Client: What is the target?

Consultant: It is a Cro/CI family transcriptional regulator from Pseudomonadota. The site combines a helical patch, including A46, L50 and R58 along with F66, and the loop from G67 to A74.

Client: The target sequence is: MSTVALLEAIKDAGGQGKLAAKIGKRQGHIGNWLHRDKKVPAEACAAIELATSGKVTRYDLRPDVFGPKPGRDAE

My starting antibody Fv is: VH: EVQLVESGGGLVQPGGSLRLSCAASGYTVSKQQMHWVRQAPGKGLEWVGYNYAEEDYTNYNEKFKGRFTISSDKSKNTAYLQMNSLRAEDTAVYYCSRPTELGYMKYWGQGTLVTVSS VL: DIQMTQSPSSLSASVGDRVTITCRASQAILIFLAWYQQKPGKAPKLLIYSASKLQTGVPSRFSGSGSGTDFTLTISSLQPEDFATYYCQEYLMKSLTFGQGTKVEIK

A model of the two together, with the target as the first chain:
């Protein structure tokens, strides 16, 4: 599990507040995940994946929940 | 091109064991999830589980835990499904399948039939 | 565990008909749903991923819709080659679940 992936999602969205808006949360939720909990809740990971157009996946955010990334498409 | 070919199916008695193989080409098996999906005659698709050898990670449908083992052999670019304590209800066509990096099943083998009958 | 329920289990239709198949998840899966077509004696073939996105090479008469728990596969004008069984499948979690299938038969 990696707060690095959450930071990349924040960067993609243009800030904590913007990411929060895209996933139906408040900025304080994102801040708590990043600084206090040091992990993204499992139920938020899929929404973050969609908000970043797949640049940051649920596998990146919580591999302990979703397992390893399925692999790379060769095509 | 990605190609998957299952083999090892056949007739086996209840309580017996059988190992199925899925030979892959066009990619490296150990660096991808390889799933097994089965289909009893006239029935729907049922997910069995997957192995991801590079991460030493295996995940099973709880229904099969303890009887089925999914593994792979990097040197042969082949995935395996070891089935033990077979029962009549395990009679099915067994497919191997590889997901895309997004998680849905794009590549499928043609299947191998396992018949469990006395 | 997420359960996937398809409706109907089977249907009879004529060439040219509009066919609609539904799939319901026991809990929200956002858009992490795929549709597959399977003909007798053949492996399943991917039609739709991400609930509504057409796989390359799939005819445009196939479309998917839905988000959350309720999803629909539509064939706008049924063709002879479309008589098959159709399965939905969630791929949100690490354990995967298929619907029970919908058989589309010629009337």
């Amino acid at each position: 599990m990696s707060t690095v992936a959450l930071l990349e999602a924040i960067k993609d969205a243009g800030g904590q507040g913007k990411l929060a808006a895209k996933i139906g949360k408040r900025q304080g939720h994102i801040g708590n995940w990043l600084h206090r909990d040091k992990k993204v809740p499992a139920e938020a990971c899929a929404a973050i994946e969609l908000a970043t157009s797949g640049k940051v996946t649920r596998y990146d955010l919580r591999p302990d929940v979703f397992g390893p990334k399925p692999g790379r498409d060769a095509e | 091109e990605v190609q998957l070919v299952e083999s090892g199916g056949g007739l086996v008695q209840p309580g017996g064991s059988l190992r199925l193989s899925c030979a892959a080409s066009g990619y490296t098996v150990s660096k991808q999830q390889m799933h097994w999906v089965r289909q009893a005659p006239g029935k729907g698709l049922e997910w069995v589980g997957y192995n991801y050898a590079e991460e030493d990670y295996t995940n099973y449908n709880e229904k099969f835990k303890g009887r089925f083992t999914i593994s792979s052999d990097k040197s042969k670019n082949t995935a395996y499904l070891q089935m033990n304590s077979l029962r009549a209800e395990d009679t099915a066509v067994y497919y191997c399948s590889r997901p895309t990096e997004l998680g849905y099943m794009k590549y499928w083998g043609q299947g191998t039939l396992v018949t469990v009958s006395s | 565990d997420i359960q996937m329920t398809q409706s109907p289990s089977s249907l009879s239709a004529s060439v040219g008909d509009r066919v609609t198949i539904t799939c319901r998840a026991s809990q929200a899966i956002l858009i992490f749903l795929a549709w597959y077509q399977q003909k007798p004696g053949k492996a399943p073939k991917l039609l739709i991923y991400s609930a509504s996105k057409l796989q390359t090479g799939v005819p445009s008469r196939f479309s998917g819709s839905g988000s959350g728990t309720d999803f629909t596969l539509t064939i706008s004008s049924l063709q002879p080659e479309d008589f098959a069984t159709y399965y939905c499948q969630e791929y949100l979690m690490k354990s995967l679940t298929f619907g029970q299938g919908t058989k589309v038969e010629i009337k």

Consultant: Numbering runs sequentially along each chain. Antibody residues are marked heavy or light; the rest are the target's. All structures and effects here are computed predictions, with no binding measurements behind them.

Client: The first design has heavy P to V at position 99, light M to L at 93 and light S to P at 95.

Consultant: Heavy P99 rests on P70, light M93 rests on F66, and light S95 has no stable contact. The set is predicted to be tolerated. Valine keeps the nonpolar contact with P70, while leucine only grazes F66. With no net gain, the starting design stays.

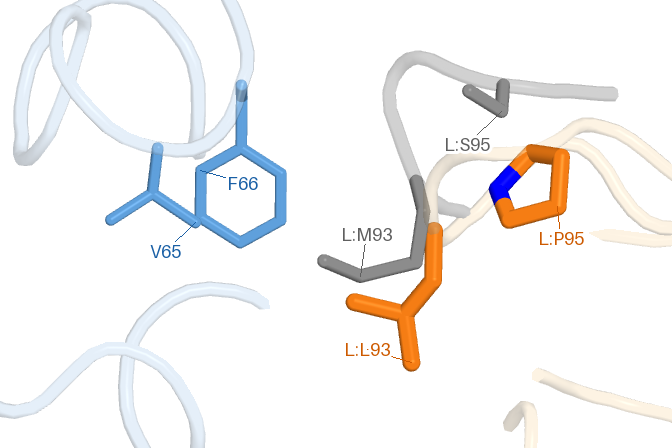
Light M93L and S95P near V65 and F66, with old side chains gray, new ones orange and target residues blue. These views use one predicted model apiece and draw its polar contacts as dashes; a bond that most other predictions lack is treated as absent in the text.

Client: What about heavy L to I at position 102, light I to V at 31 and light Y to L at 91?

Consultant: Heavy L102 brushes R58 and Y59, light I31 lies against L50, and the light Y91 backbone hydrogen-bonds to R58. The modelled interaction gets much weaker. No reliable pose emerges, so contacts cannot explain the loss.

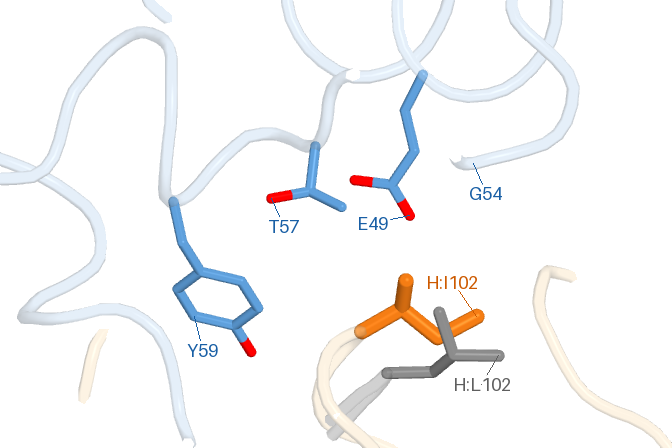
Heavy L102I with E49, G54, T57 and Y59.

Client: And heavy K to Y at position 31, heavy G to R at 103 and light L to F at 92?

Consultant: Heavy K31 skims G71, heavy G103 skims Y59 and P70, and light L92 bonds to R58 through its backbone. This is predicted to be damaging. Arginine reaches Y59, F66 and P70, and phenylalanine meets A42 and F66, but that R58 bond disappears. The added bulk may unsettle the fit.

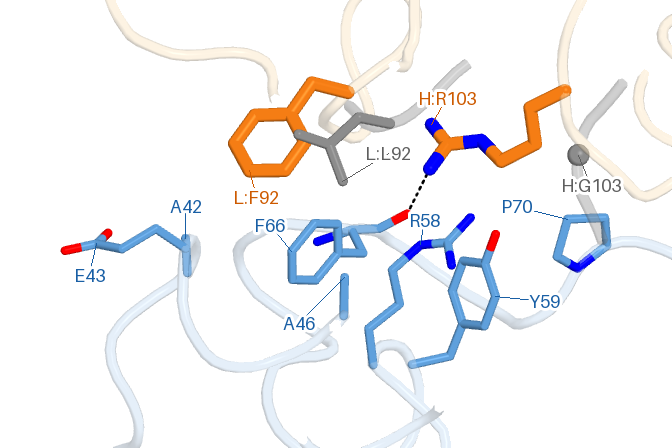
Light L92F and heavy G103R with R58, Y59, F66 and neighbours.

Client: How does heavy L to S at position 102 fare alone?

Consultant: The leucine makes only glancing contact with R58 and Y59. Replacing it is predicted to be advantageous, giving the best design so far. The serine's backbone hydrogen-bonds to R58, perhaps because a smaller side chain lets the loop settle closer.

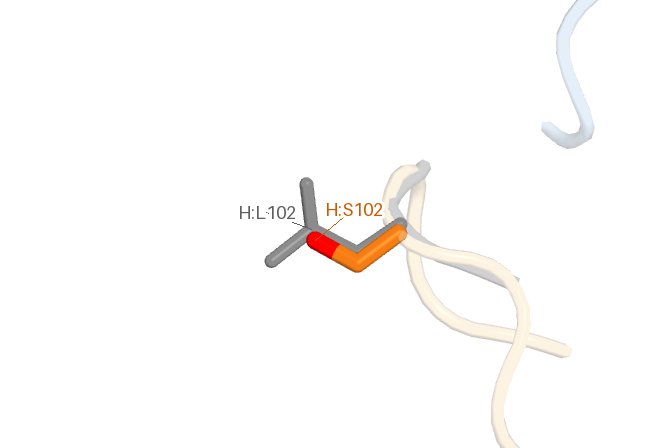
Heavy L102S, with no target residue near enough to be drawn.

Client: Suppose I add heavy E to K at position 55.

Consultant: The glutamate hardly reaches P68. The modelled interaction stays about the same, so the mutation is not kept. Lysine lies against P68, and heavy Q32 and Y52 gain loop contacts while heavy Q33 loses its own, possibly an even trade.

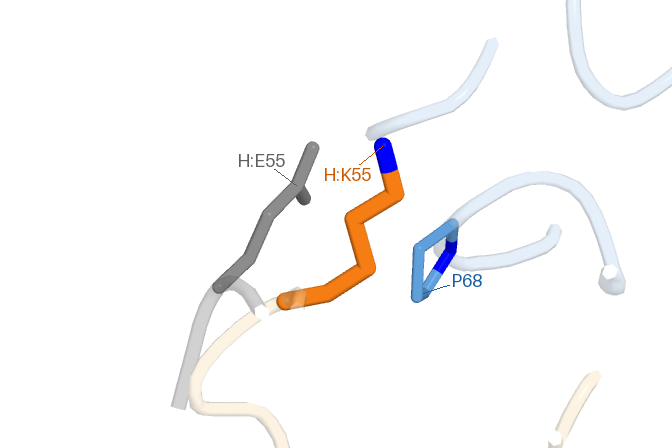
Heavy E55K beside P68.

Client: What of heavy T to D at position 28?

Consultant: That threonine has no lasting target contact. Aspartate is predicted to be tolerated, but is not adopted. It makes no steady contact either, which probably explains the indifference.

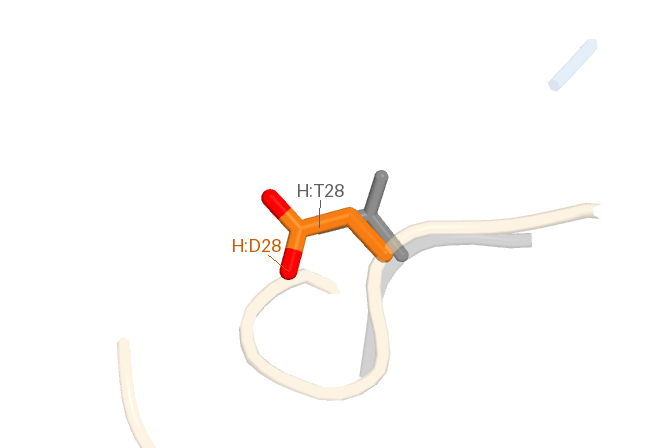
Heavy T28D, with no target residue in drawing range.

Client: Take these heavy mutations: T to Y at position 100, S to T at 102 and G to E at 103.

Consultant: Heavy T100 grazes P70, heavy S102 bonds to R58, and heavy G103 grazes Y59 and P70. The combination is predicted to be severely damaging. Tyrosine meets D73, threonine bonds to R58 and Y59, and glutamate forms a salt bridge with R58. Yet heavy Q33 and P99 lose their hold around P70, suggesting that larger residues displace the antibody's loops.

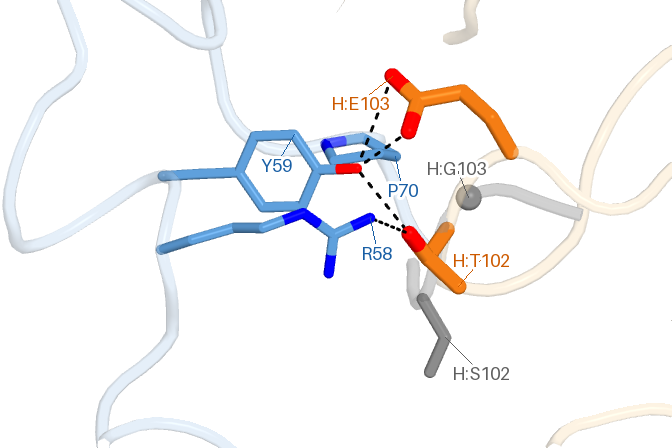
Heavy S102T and G103E with R58, Y59 and P70.

Client: What happens with light F to L at position 32?

Consultant: The ring spans A46, E49, L50 and R58. With leucine, the modelled interaction gets weaker. Only the R58 contact survives, so this helical patch seems to need a broad side chain.

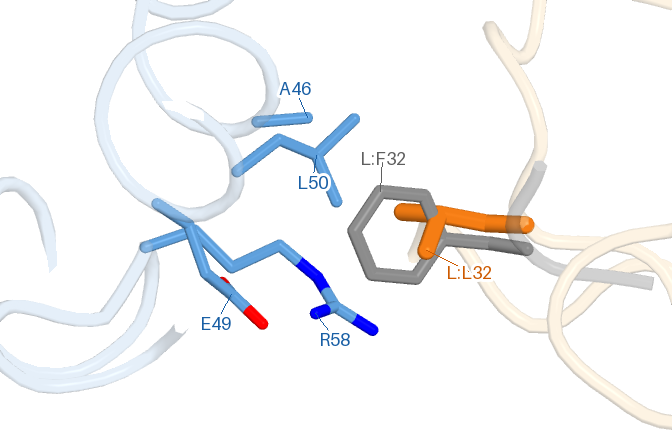
Light F32L with A46, E49, L50 and R58.

Client: Consider heavy K to F at position 31, heavy E to Y at 101 and light K to I at 94.

Consultant: Heavy K31 and E101 sit loosely by the loop around P70, and light K94 leans on F66. The predicted damage is large. Phenylalanine finds no partner, tyrosine lies on R72, and isoleucine keeps F66. Heavy Q33 and P99 lose contacts with P70, so the rings may disturb the loop's seating.

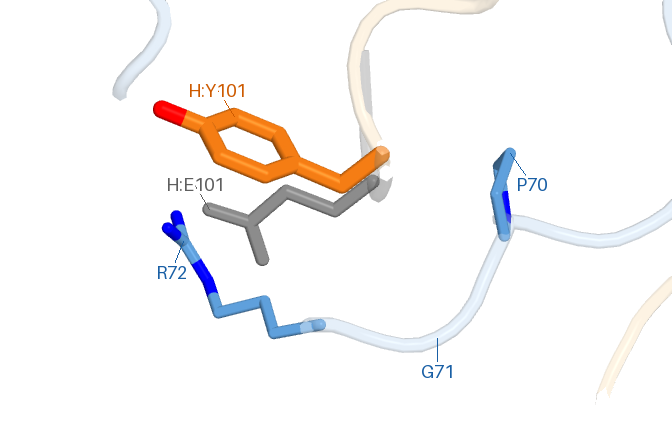
Heavy E101Y with P70, G71 and R72.

Client: How about heavy E to K at position 55, E to S at 101 and M to L at 105?

Consultant: Heavy E55 brushes P68, heavy E101 brushes Y59 and K69 to G71, and heavy M105 has no steady contact. The modelled interaction gets stronger, making this the best design so far. Serine hydrogen-bonds to D73 through both backbone and side chain, lysine rests on P68, and leucine stays clear. A hydroxyl plausibly suits acidic D73 better than a carboxylate, though this design cannot apportion the credit.

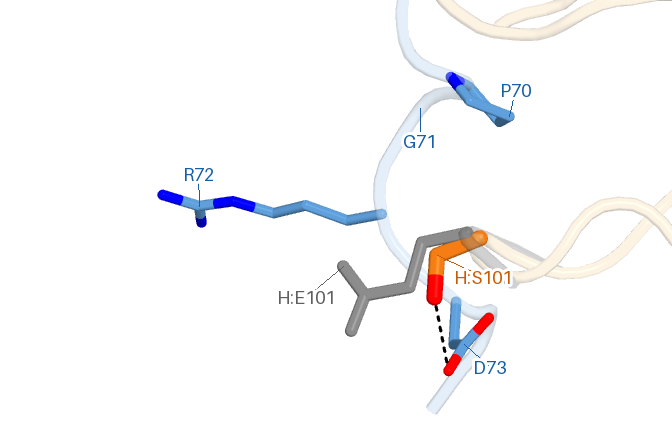
Heavy E101S with P70, G71, R72 and D73.

Client: From there, heavy T to I at position 100?

Consultant: The threonine lightly touches P70 and D73. Isoleucine is predicted to be very damaging. It meets E75, the pose shifts, and heavy R98 and S101 lose hydrogen bonds to R72 and D73. A larger, greasier residue apparently fits poorly here.

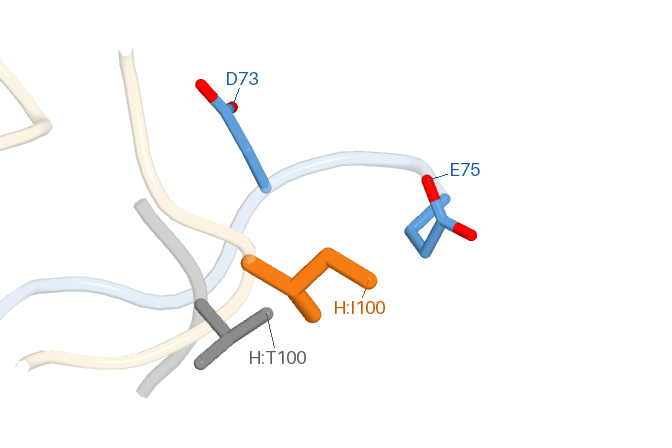
Heavy T100I with D73 and E75.

Client: And heavy Y to W at position 52, heavy R to S at 98 and light I to Y at 31?

Consultant: Heavy Y52 covers P68 and P70 and bonds to the K69 and G71 backbone. Heavy R98 bonds to the R72 backbone, and light I31 touches L50. The modelled interaction gets far weaker. Tryptophan still packs but forms no hydrogen bonds, and serine loses contact. Those losses likely outweigh the new tyrosine's bonds to A46 and L50.

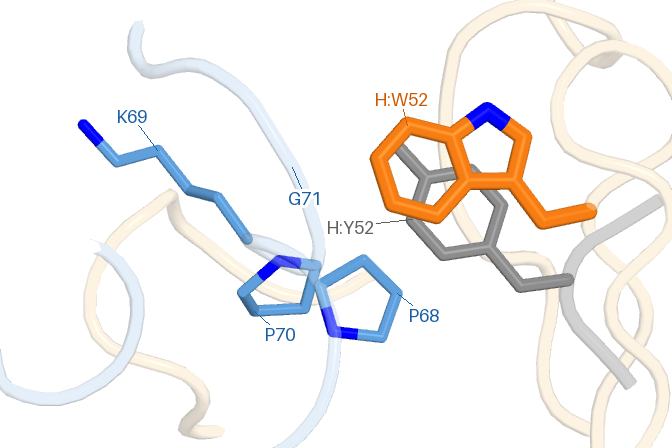
Heavy Y52W with P68, K69, P70 and G71.

Client: What about heavy R to Y at position 98, heavy Y to N at 107 and light F to Y at 32?

Consultant: Heavy R98 holds the R72 backbone, heavy Y107 skims A74, and light F32 covers the helical patch. Together they are predicted to be damaging. The light tyrosine keeps that packing and adds bonds to A46 and E49. However, the heavy tyrosine merely rests on A74 and asparagine loses contact, so a looser grip on the loop may be responsible.

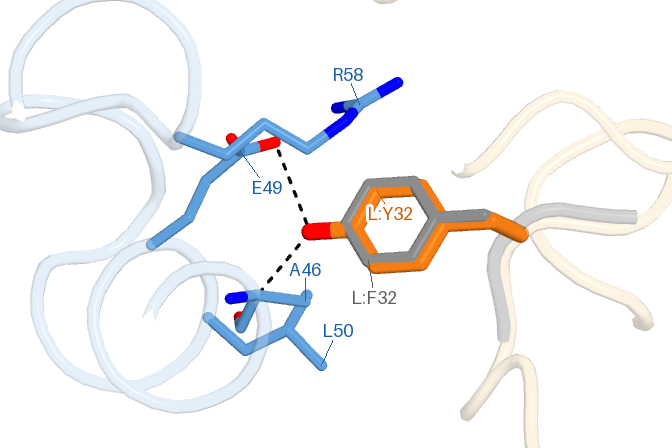
Light F32Y with A46, E49, L50 and R58.

Client: Suppose heavy K goes back to E at position 55.

Consultant: The lysine lies against P68. On reverting it, the modelled interaction gets weaker. Glutamate also reaches P68, but heavy Q32 and Y52 lose bonds to G71 and K69. Since lysine was neutral earlier, its value seems to depend on the accompanying mutations.

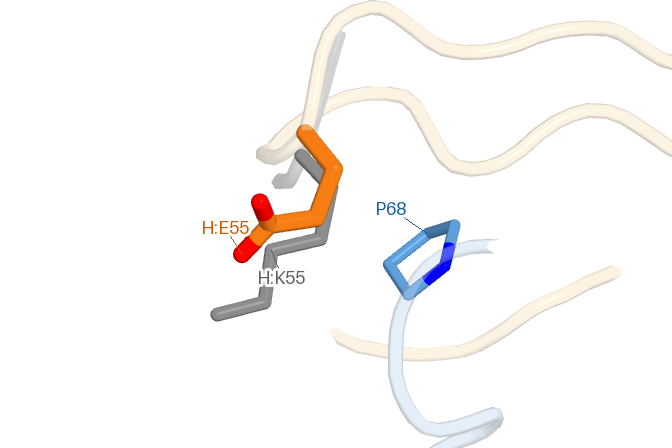
Heavy K55E beside P68.

Client: And light I to Q at position 31, Y to E at 91 and K to N at 94?

Consultant: These light residues contact L50, R58 and F66, respectively. The set is predicted to be highly damaging. Those contacts persist, and glutamate adds an R58 salt bridge and a Y59 bond, but heavy Y52 and R98 lose loop bonds. Polar replacements may also suit nonpolar L50 and F66 poorly.

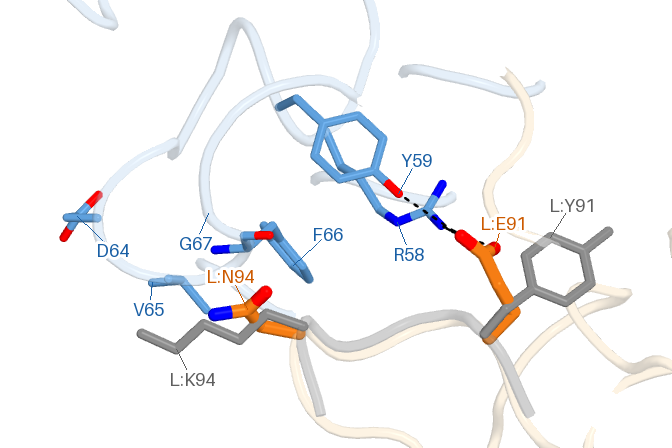
Light K94N and Y91E with R58, Y59, F66 and neighbours.

Client: Which design is best overall?

Consultant: The one carrying heavy E55K, E101S, L102S and M105L, whose predicted interaction is far stronger than at the start.

Its sequence is: VH: EVQLVESGGGLVQPGGSLRLSCAASGYTVSKQQMHWVRQAPGKGLEWVGYNYAEKDYTNYNEKFKGRFTISSDKSKNTAYLQMNSLRAEDTAVYYCSRPTSSGYLKYWGQGTLVTVSS VL: DIQMTQSPSSLSASVGDRVTITCRASQAILIFLAWYQQKPGKAPKLLIYSASKLQTGVPSRFSGSGSGTDFTLTISSLQPEDFATYYCQEYLMKSLTFGQGTKVEIK

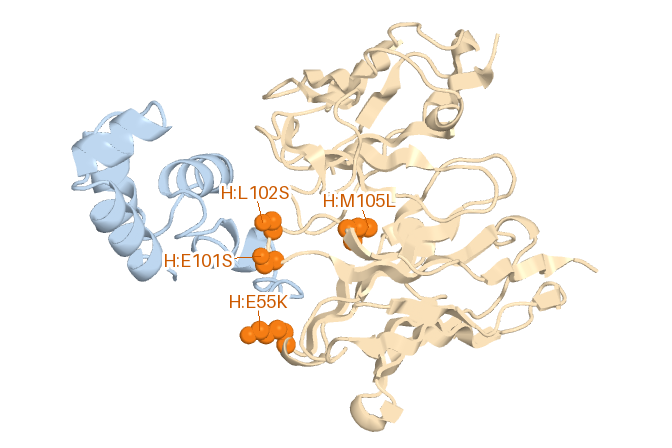
The final complex, with the target pale blue, the antibody pale orange and mutated side chains as orange spheres.

Client: So what does this target want?

Consultant: The predictions favor an aromatic ring at light 32 over the helical patch, nonpolar contact with L50 from light 30 and 31, and packing on F66 from light 92 to 94. R58 takes backbone hydrogen bonds from light 91, light 92 and a small heavy S102. Along the loop, they favor heavy Q32, Y52 and R98 bonding to the target's backbone, heavy K55 and Y57 on P68, and heavy S101 at D73. They disfavor shrinking light F32 or enlarging heavy T100, and designs with bulkier residues at heavy 101 or 103, or a glutamate paired with R58, fare poorly despite their new contacts.